# Designing a minibinder against a Streptomyces YCII-related domain-containing protein

Target sequence: MYLVHARLRAPTGQQLPSHTAGFVCCQARDAECLEHVSVHESGDDWVLGLFFTTPTLAEAERNASRLCVRALQAPGPLRGWELIGSGAALIDAPWDVWDS

Starting binder sequence: MRSDEDMDELIRKILRSMLEFLDEMIRILEEAPGDKEAEKEIRIQMENMIAMLIFIIRYLLERQ

Backbone model:
């Protein structure tokens, strides 16, 4: 099991819609092996936690990127939201401890 | 979307996956001491496990 984070930014300080986790699950394809979507706020942004059961972390990162692009392009609750970035967890985290 | 019972099952799956990674990392360290490629792979896996631990900790602290 692998966790990939996707950081989303609101168009105008909007809250993330309450059905976003369910919507992202609906956008997932069976072959992408998405197990769960978590949501939390981080600063002025929102973070999706995407849990994959892929054989490798690299596959999970690729699937997360494809899923996020698809979910943002689809008609629905993420219209107008921006994907700031996605990746395996904590690539950015050790440095954030000092700057937060 | 997930019930509390389903969330408990997810957490158990995560914890089992983390134990499997730890066992594999110990084996790699024993079989290939000082191998820089192996150490890099272990670091990547550990960072991902730490992220999953943070998710579990946040979930349990927010649940009463």
């Amino acid at each position: 099991m692998y966790l990939v984070h996707a950081r989303l930014r609101a168009p105008t300080g909007q809250q993330l819609p309450s059905h976003t986790a369910g919507f992202v699950c609906c956008q997932a394809r069976d072959a992408e092996c998405l197990e769960h979507v978590s949501v939390h706020e981080s600063g002025d942004d929102w973070v999706l936690g995407l849990f994959f059961t892929t054989p490798t972390l690299a596959e999970a990162e690729r699937n997360a990127s494809r899923l996020c692009v698809r979910a943002l392009q689809a008609p629905g609750p993420l219209r107008g939201w921006e994907l700031i970035g996605s990746g395996a967890a904590l690539i950015d985290a050790p440095w954030d401890v000092w700057d937060s | 979307m997930r019930s509390d019972e389903d969330m408990d099952e997810l957490i158990r799956k995560i914890l089992r996956s983390m134990l499997e990674f730890l066992d594999e990392m110990i084996r790699i360290l024993e079989e290939a001491p000082g191998d820089k490629e192996a150490e890099k792979e272990i670091r990547i896996q550990m960072e991902n496990m730490i992220a999953m631990l943070i998710f579990i900790i946040r979930y349990l602290l927010e649940r009463q």

All structures and outcomes here are computed rather than measured, so even a plausible effect on binding is only a prediction.

## The second helix and the target's first strand

The first mutant changes arginine 2 to asparagine, glutamine 45 to methionine, alanine 51 to tyrosine and methionine 52 to phenylalanine. It is far less likely to bind, by the model, and has no reliable placement. In the starting design, Arg2 in the binder's opening loop engages target Glu35 and His36, while Met52 in its second helix covers target Met1, Tyr2 and Leu3. Two adjacent aromatic rings may crowd this surface, but no single edit can be blamed.

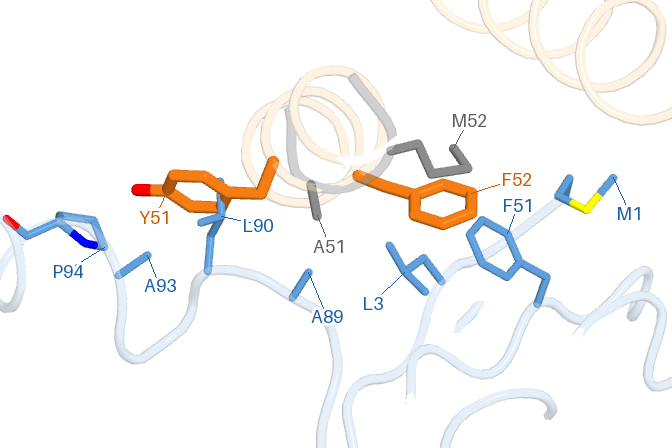
Methionine 52 to phenylalanine and alanine 51 to tyrosine, overlaid on the earlier pose near target Met1, Leu3 and Leu90, with old side chains gray, new ones orange and target residues blue. These views use one predicted model apiece and draw its polar contacts as dashes; the text goes by what most predictions agree on, which may be fewer bonds.

Changing asparagine 48 to aspartate, in the second helix, makes the modelled interface deteriorate sharply. The binder's Asn48 lies against target Tyr2 and hydrogen-bonds to the backbone of Leu3. With aspartate the binder docks differently, and the side chain bonds to target His5, Ser38 and His40 instead. An amide can donate a hydrogen bond and a carboxylate cannot, which may be why the original arrangement is lost.

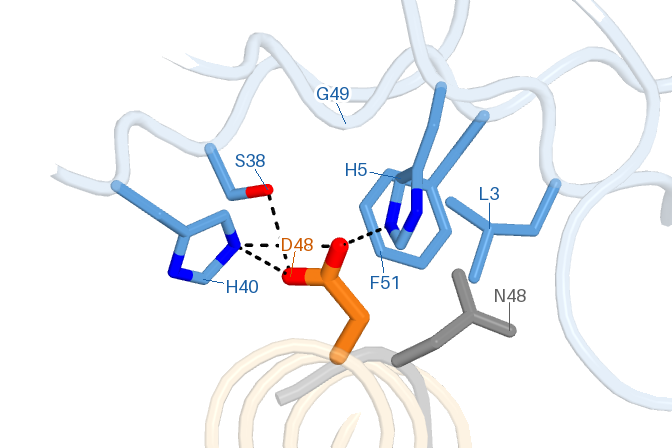
Asparagine 48 to aspartate, with the old binder overlaid on the new pose, near target His5, Ser38 and His40.

The next mutant, asparagine 48 to leucine, also underperforms badly in silico, and the model cannot settle on a complex. Leucine is about the same size but cannot hydrogen-bond to the backbone of target Leu3. Taken with the aspartate result, this suggests that the position needs a neutral polar group.

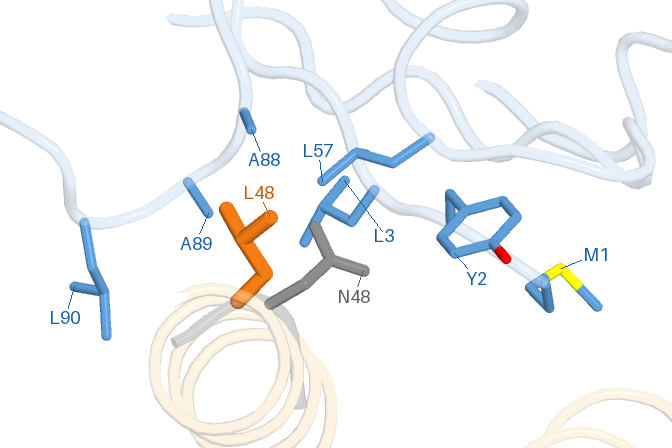
Asparagine 48 to leucine, overlaid on the earlier pose near target Tyr2, Leu3 and Ala89.

With arginine 2 to proline, isoleucine 14 to leucine, glutamine 45 to methionine and methionine 52 to isoleucine, predicted binding is reduced. Leu14, in the binder's first helix, keeps the contacts with target Met1 and Phe51. Pro2, however, loses Glu35 and His36, and the shorter, branched Ile52 only grazes target Met1 and Leu3. A new hydrogen bond from binder Asn48 to the target's Met1 backbone apparently does not make up for these losses.

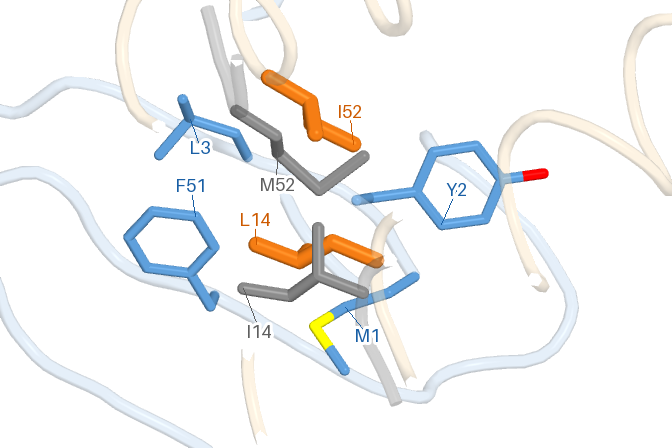
Methionine 52 to isoleucine and isoleucine 14 to leucine, with target Met1, Tyr2, Leu3 and Phe51.

## The Glu35–His40 strand and the Leu90 loop

A mutant combining arginine 2 to proline, leucine 10 to phenylalanine, glutamine 45 to methionine and arginine 58 to glutamate is far inferior by the score. In the incumbent, still the starting design, Leu10 in the first helix rests against target His36, and Arg58 in the second hydrogen-bonds to target His40. Removing both arginines strips polar contacts from either end of this strand, but without a dependable pose the cause stays uncertain.

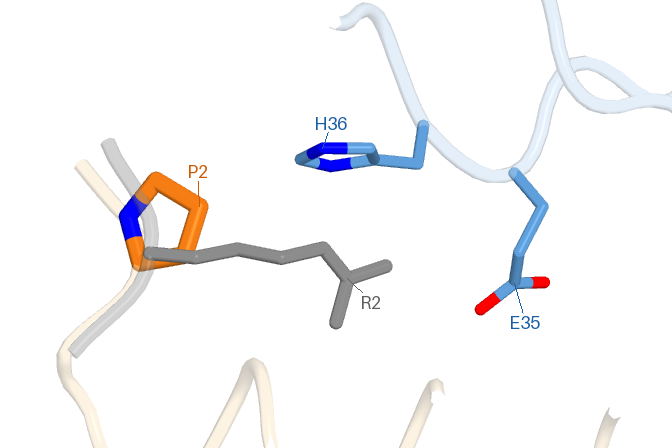
Arginine 2 to proline, overlaid on the earlier pose beside target Glu35 and His36.

Next come isoleucine 14 to phenylalanine, phenylalanine 21 to isoleucine, glutamate 47 to isoleucine and isoleucine 50 to tryptophan. The modelled interface deteriorates severely, leaving no trustworthy docking. The incumbent's Ile14 meets target Met1 and Phe51, its Phe21 meets Tyr2, and its Glu47 and Ile50 face the loop around Leu90. Large rings at 14 and 50 may not fit, though the edits cannot be separated.

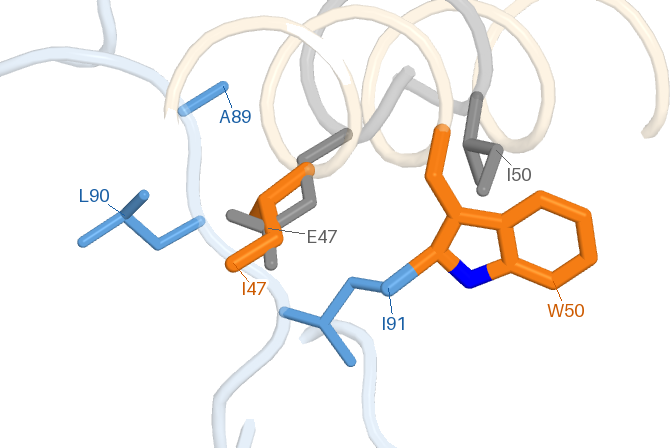
Glutamate 47 to isoleucine and isoleucine 50 to tryptophan, near target Ala89, Leu90 and Ile91.

Predicted binding is also greatly reduced by arginine 2 to isoleucine, lysine 13 to arginine, glutamate 47 to aspartate and alanine 51 to isoleucine. No convincing complex emerges. Binder Arg2 and Lys13 both form salt bridges with target Glu35, and only position 13 keeps its charge. The incumbent's Ala51 already brushes target Leu3, His5 and Leu90, so a branched replacement could be too large.

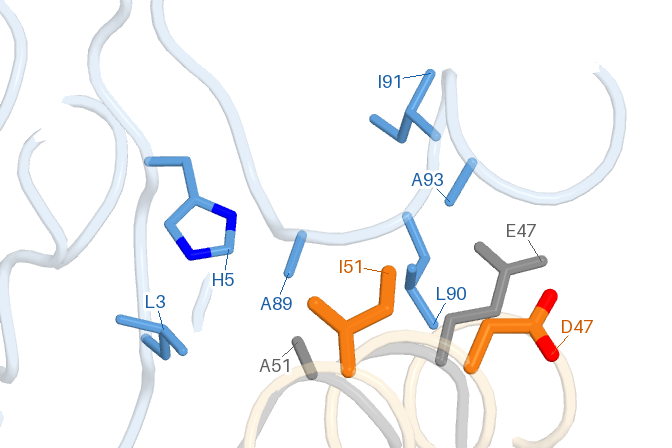
Alanine 51 to isoleucine and glutamate 47 to aspartate, overlaid on the earlier pose near target Leu3, His5 and Leu90.

On its own, arginine 58 to glutamine leaves the binder much less likely to bind, by the model, with its position unresolved. The shorter, neutral side chain may not reproduce the hydrogen bond to target His40. That could matter in this particular design, although one bond is a thin explanation for so large a drop.

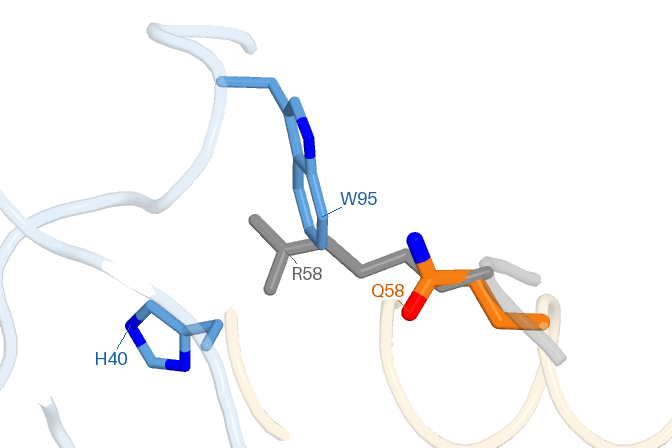
Arginine 58 to glutamine, with target His40 and Trp95.

## Around the target's N-terminus

The mutant with arginine 2 to proline, methionine 49 to isoleucine, methionine 52 to threonine and arginine 58 to asparagine underperforms heavily in silico and cannot be placed with confidence. Binder Met49 has no lasting target contact, but the other three residues do. A small, polar threonine is probably a poor substitute for the methionine that spans the target's first three residues, and both arginines go with it.

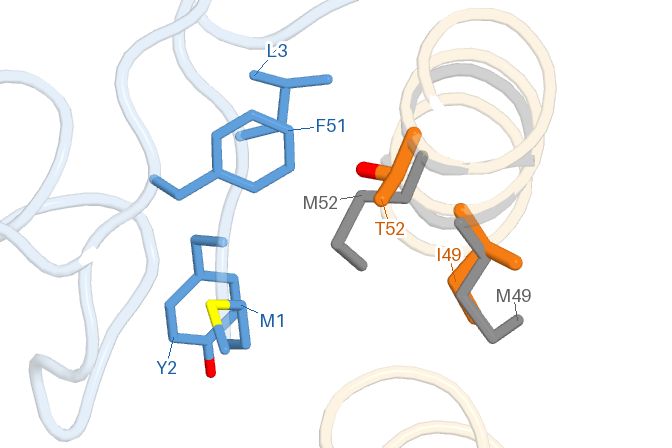
Methionine 52 to threonine and methionine 49 to isoleucine, overlaid on the earlier pose near target Met1, Tyr2 and Leu3.

Serine 17 to methionine, in the first helix, is inferior by the score. The binder's serine hydrogen-bonds to the backbone of target Met1, whereas methionine simply leans against that residue. Nonpolar contact alone seems a poor exchange beside an exposed, polar chain end.

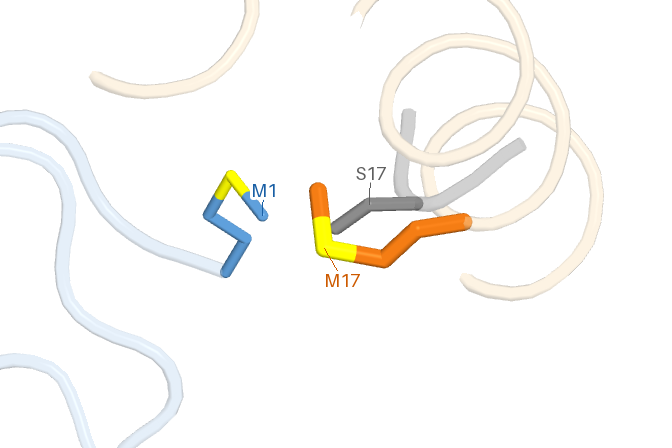
Serine 17 to methionine, beside target Met1.

## The Ala89–Asp92 loop and the adjoining sheet

With glutamate 47 to lysine, the modelled interface improves, and this mutant becomes the incumbent. From the second helix, the glutamate only skims target Ala89, Leu90 and Ile91, while lysine lies properly against Leu90 and Ile91. Its long aliphatic stem probably suits these side chains, and its charge may suit the nearby Asp92.

Other contacts shift too. Binder Asn48 leaves target Tyr2 and gains a hydrogen bond to the Ala89 backbone, and binder Met52 reaches target Phe51. The bond from binder Arg58 to His40 disappears, so it is evidently dispensable in this setting.

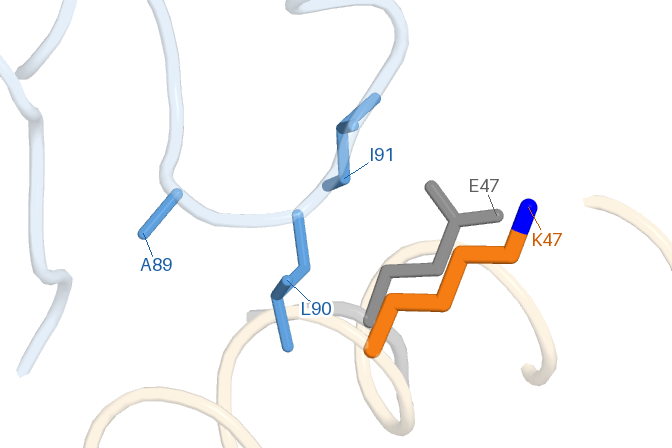
Glutamate 47 to lysine, with target Ala89, Leu90 and Ile91.

On this incumbent, arginine 2 to aspartate, isoleucine 14 to valine, serine 17 to arginine and arginine 58 to asparagine leave predicted binding essentially unchanged, and they are not kept. Binder Asp2 loses target Glu35 and His36, Val14 loses Phe51, and Arg17 touches Met1 without the serine's hydrogen bond. Binder Met7 also leaves His36, while Lys13 gains contact with Glu35. The contacts do not explain why so many losses cost so little, but Arg2 is not indispensable here.

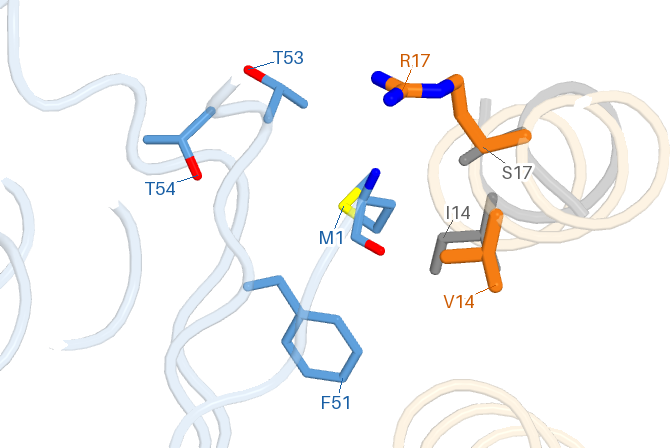
Serine 17 to arginine and isoleucine 14 to valine, near target Met1, Phe51 and Thr53.

Combining arginine 2 to phenylalanine, methionine 7 to glutamine, glutamine 45 to asparagine and phenylalanine 55 to isoleucine gives a mutant far less likely to bind, by the model. It finds no well-defined pose. The incumbent's Met7 contacts target His36, and its Phe55, in the second helix, lies over Ser38 and Phe51. Losing that ring may uncover the sheet, though this edit is not tested alone.

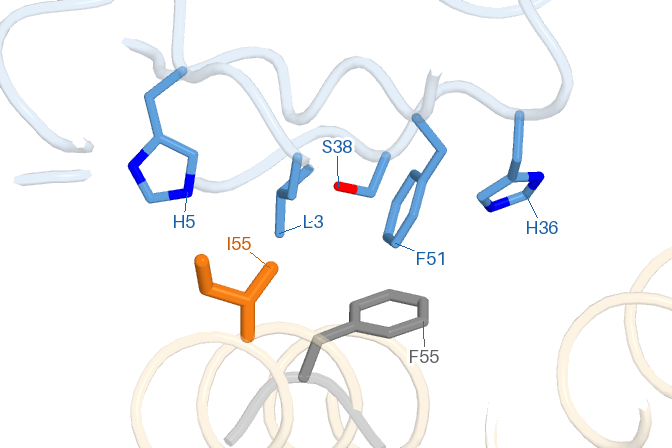
Phenylalanine 55 to isoleucine, near target His36, Ser38 and Phe51.

The modelled interface deteriorates drastically with methionine 1 to phenylalanine, isoleucine 44 to aspartate, methionine 52 to glutamate and phenylalanine 55 to tryptophan. The incumbent's Ile44 meets target Ile91, and its Met52 sits among target Met1, Tyr2, Leu3 and Phe51. Burying carboxylates at such nonpolar sites would be costly, which is a reasonable guess in the absence of a credible structure.

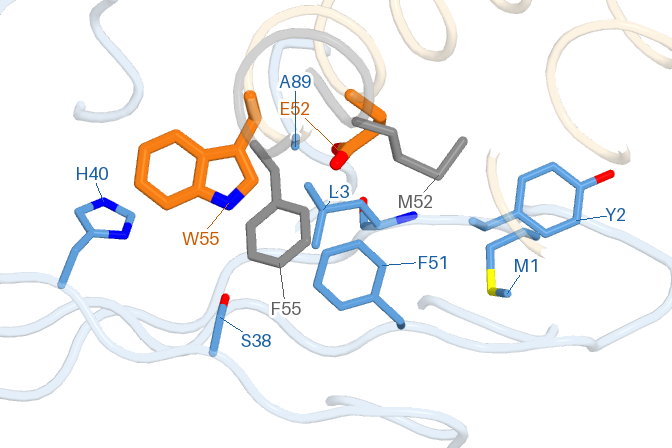
Methionine 52 to glutamate and phenylalanine 55 to tryptophan, overlaid on the earlier pose near target Leu3, Ser38 and Phe51.

Alanine 51 to glutamate is far inferior by the score, and the docking becomes uncertain. In the incumbent, this methyl group on the second helix nestles against target Ala89 and Leu90. Glutamate brings both bulk and charge to what looks like a tight spot. The earlier mutants with tyrosine or isoleucine here fit a size limit, although both carry other edits.

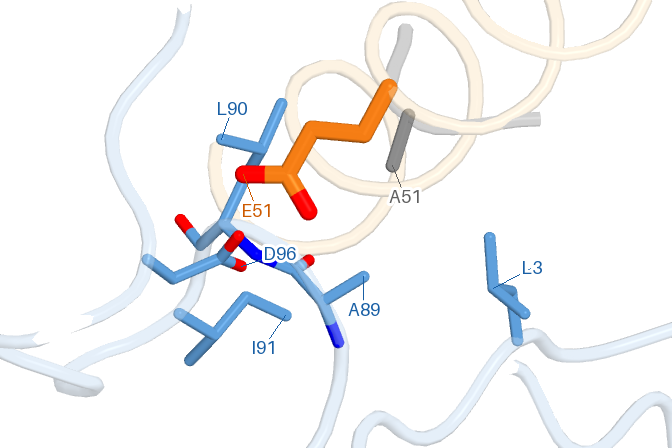
Alanine 51 to glutamate, overlaid on the earlier pose near target Leu3, Ala89 and Leu90.

## The His36 patch and the Trp98 edge

A mutant with leucine 10 to phenylalanine, phenylalanine 21 to asparagine, aspartate 23 to glutamine and isoleucine 50 to threonine outperforms the incumbent in silico and replaces it. Binder Leu10 touches only target His36, whereas the broader Phe10 also reaches Met1, Glu35 and Phe51. On the binder, Asn21 keeps only a faint contact with target Met1 and Tyr2, Gln23 stays off the interface, and Thr50 meets Ile91 instead of Leu90.

Binder Lys13 also settles against target Met1 and Glu35, and Lys47 gains a salt bridge with Asp92. The new ring is an attractive explanation, but no mutant isolates it, and it appears earlier in a combination that fares badly.

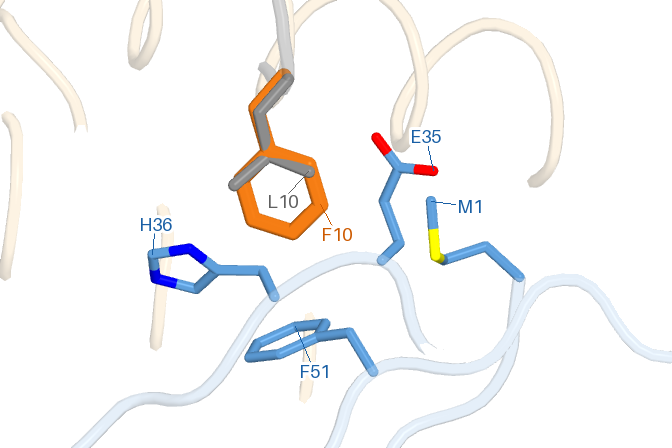
Leucine 10 to phenylalanine, with target Met1, Glu35, His36 and Phe51.

Leucine 61 to lysine, near the end of the second helix, reduces predicted binding and is not kept. Neither side chain makes a persistent target contact, and the only loss is a distant one, between binder Asn48 and target Leu57. The contacts offer no direct explanation.

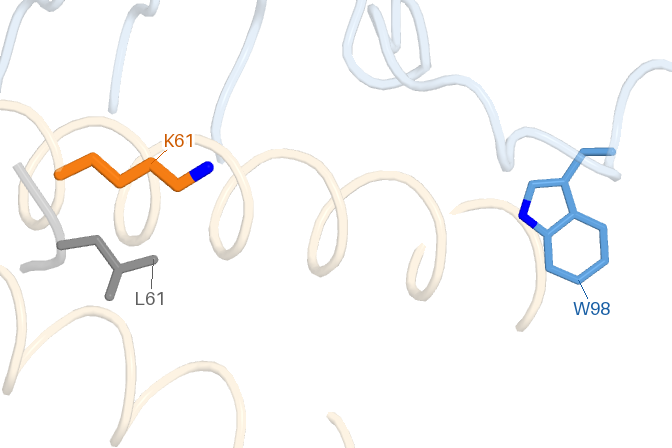
Leucine 61 to lysine, with target Trp98.

## The whole interface

The best design carries glutamate 47 to lysine, together with leucine 10 to phenylalanine, phenylalanine 21 to asparagine, aspartate 23 to glutamine and isoleucine 50 to threonine. It outperforms the starting design in silico, and its interface is predicted with confidence.

Final binder sequence: MRSDEDMDEFIRKILRSMLENLQEMIRILEEAPGDKEAEKEIRIQMKNMTAMLIFIIRYLLERQ

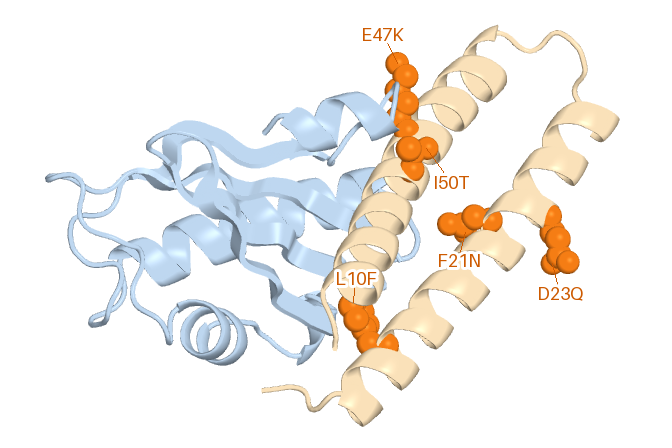
The final complex, with the target pale blue, the binder pale orange and the side chains that differ from the start as orange spheres.

The predictions favor a binder that covers the target's Met1, Leu3, His36 and Phe51 with hydrophobic side chains. Here those are Phe10 and Ile14 on the first helix and Met52 and Phe55 on the second, though these preferences rest on combined edits. Single edits give firmer evidence for a neutral amide at binder position 48, bonding to the backbone of target Leu3 and Ala89, and for serine over methionine at 17. They also favor lysine at 47, along the target's Leu90–Asp92 loop, and alanine over glutamate at 51. Binder Lys13 and Arg2 complement target Glu35, although Arg2 can be lost in at least one combination.

The predictions argue against acidic side chains at binder positions 47, 48 and 51, leucine at 48 and, more tentatively, bulk at 51 or short or charged residues at 52. Positions 58 and 61 deserve caution as well, since a single edit at either can lower predicted binding by more than its contacts would suggest.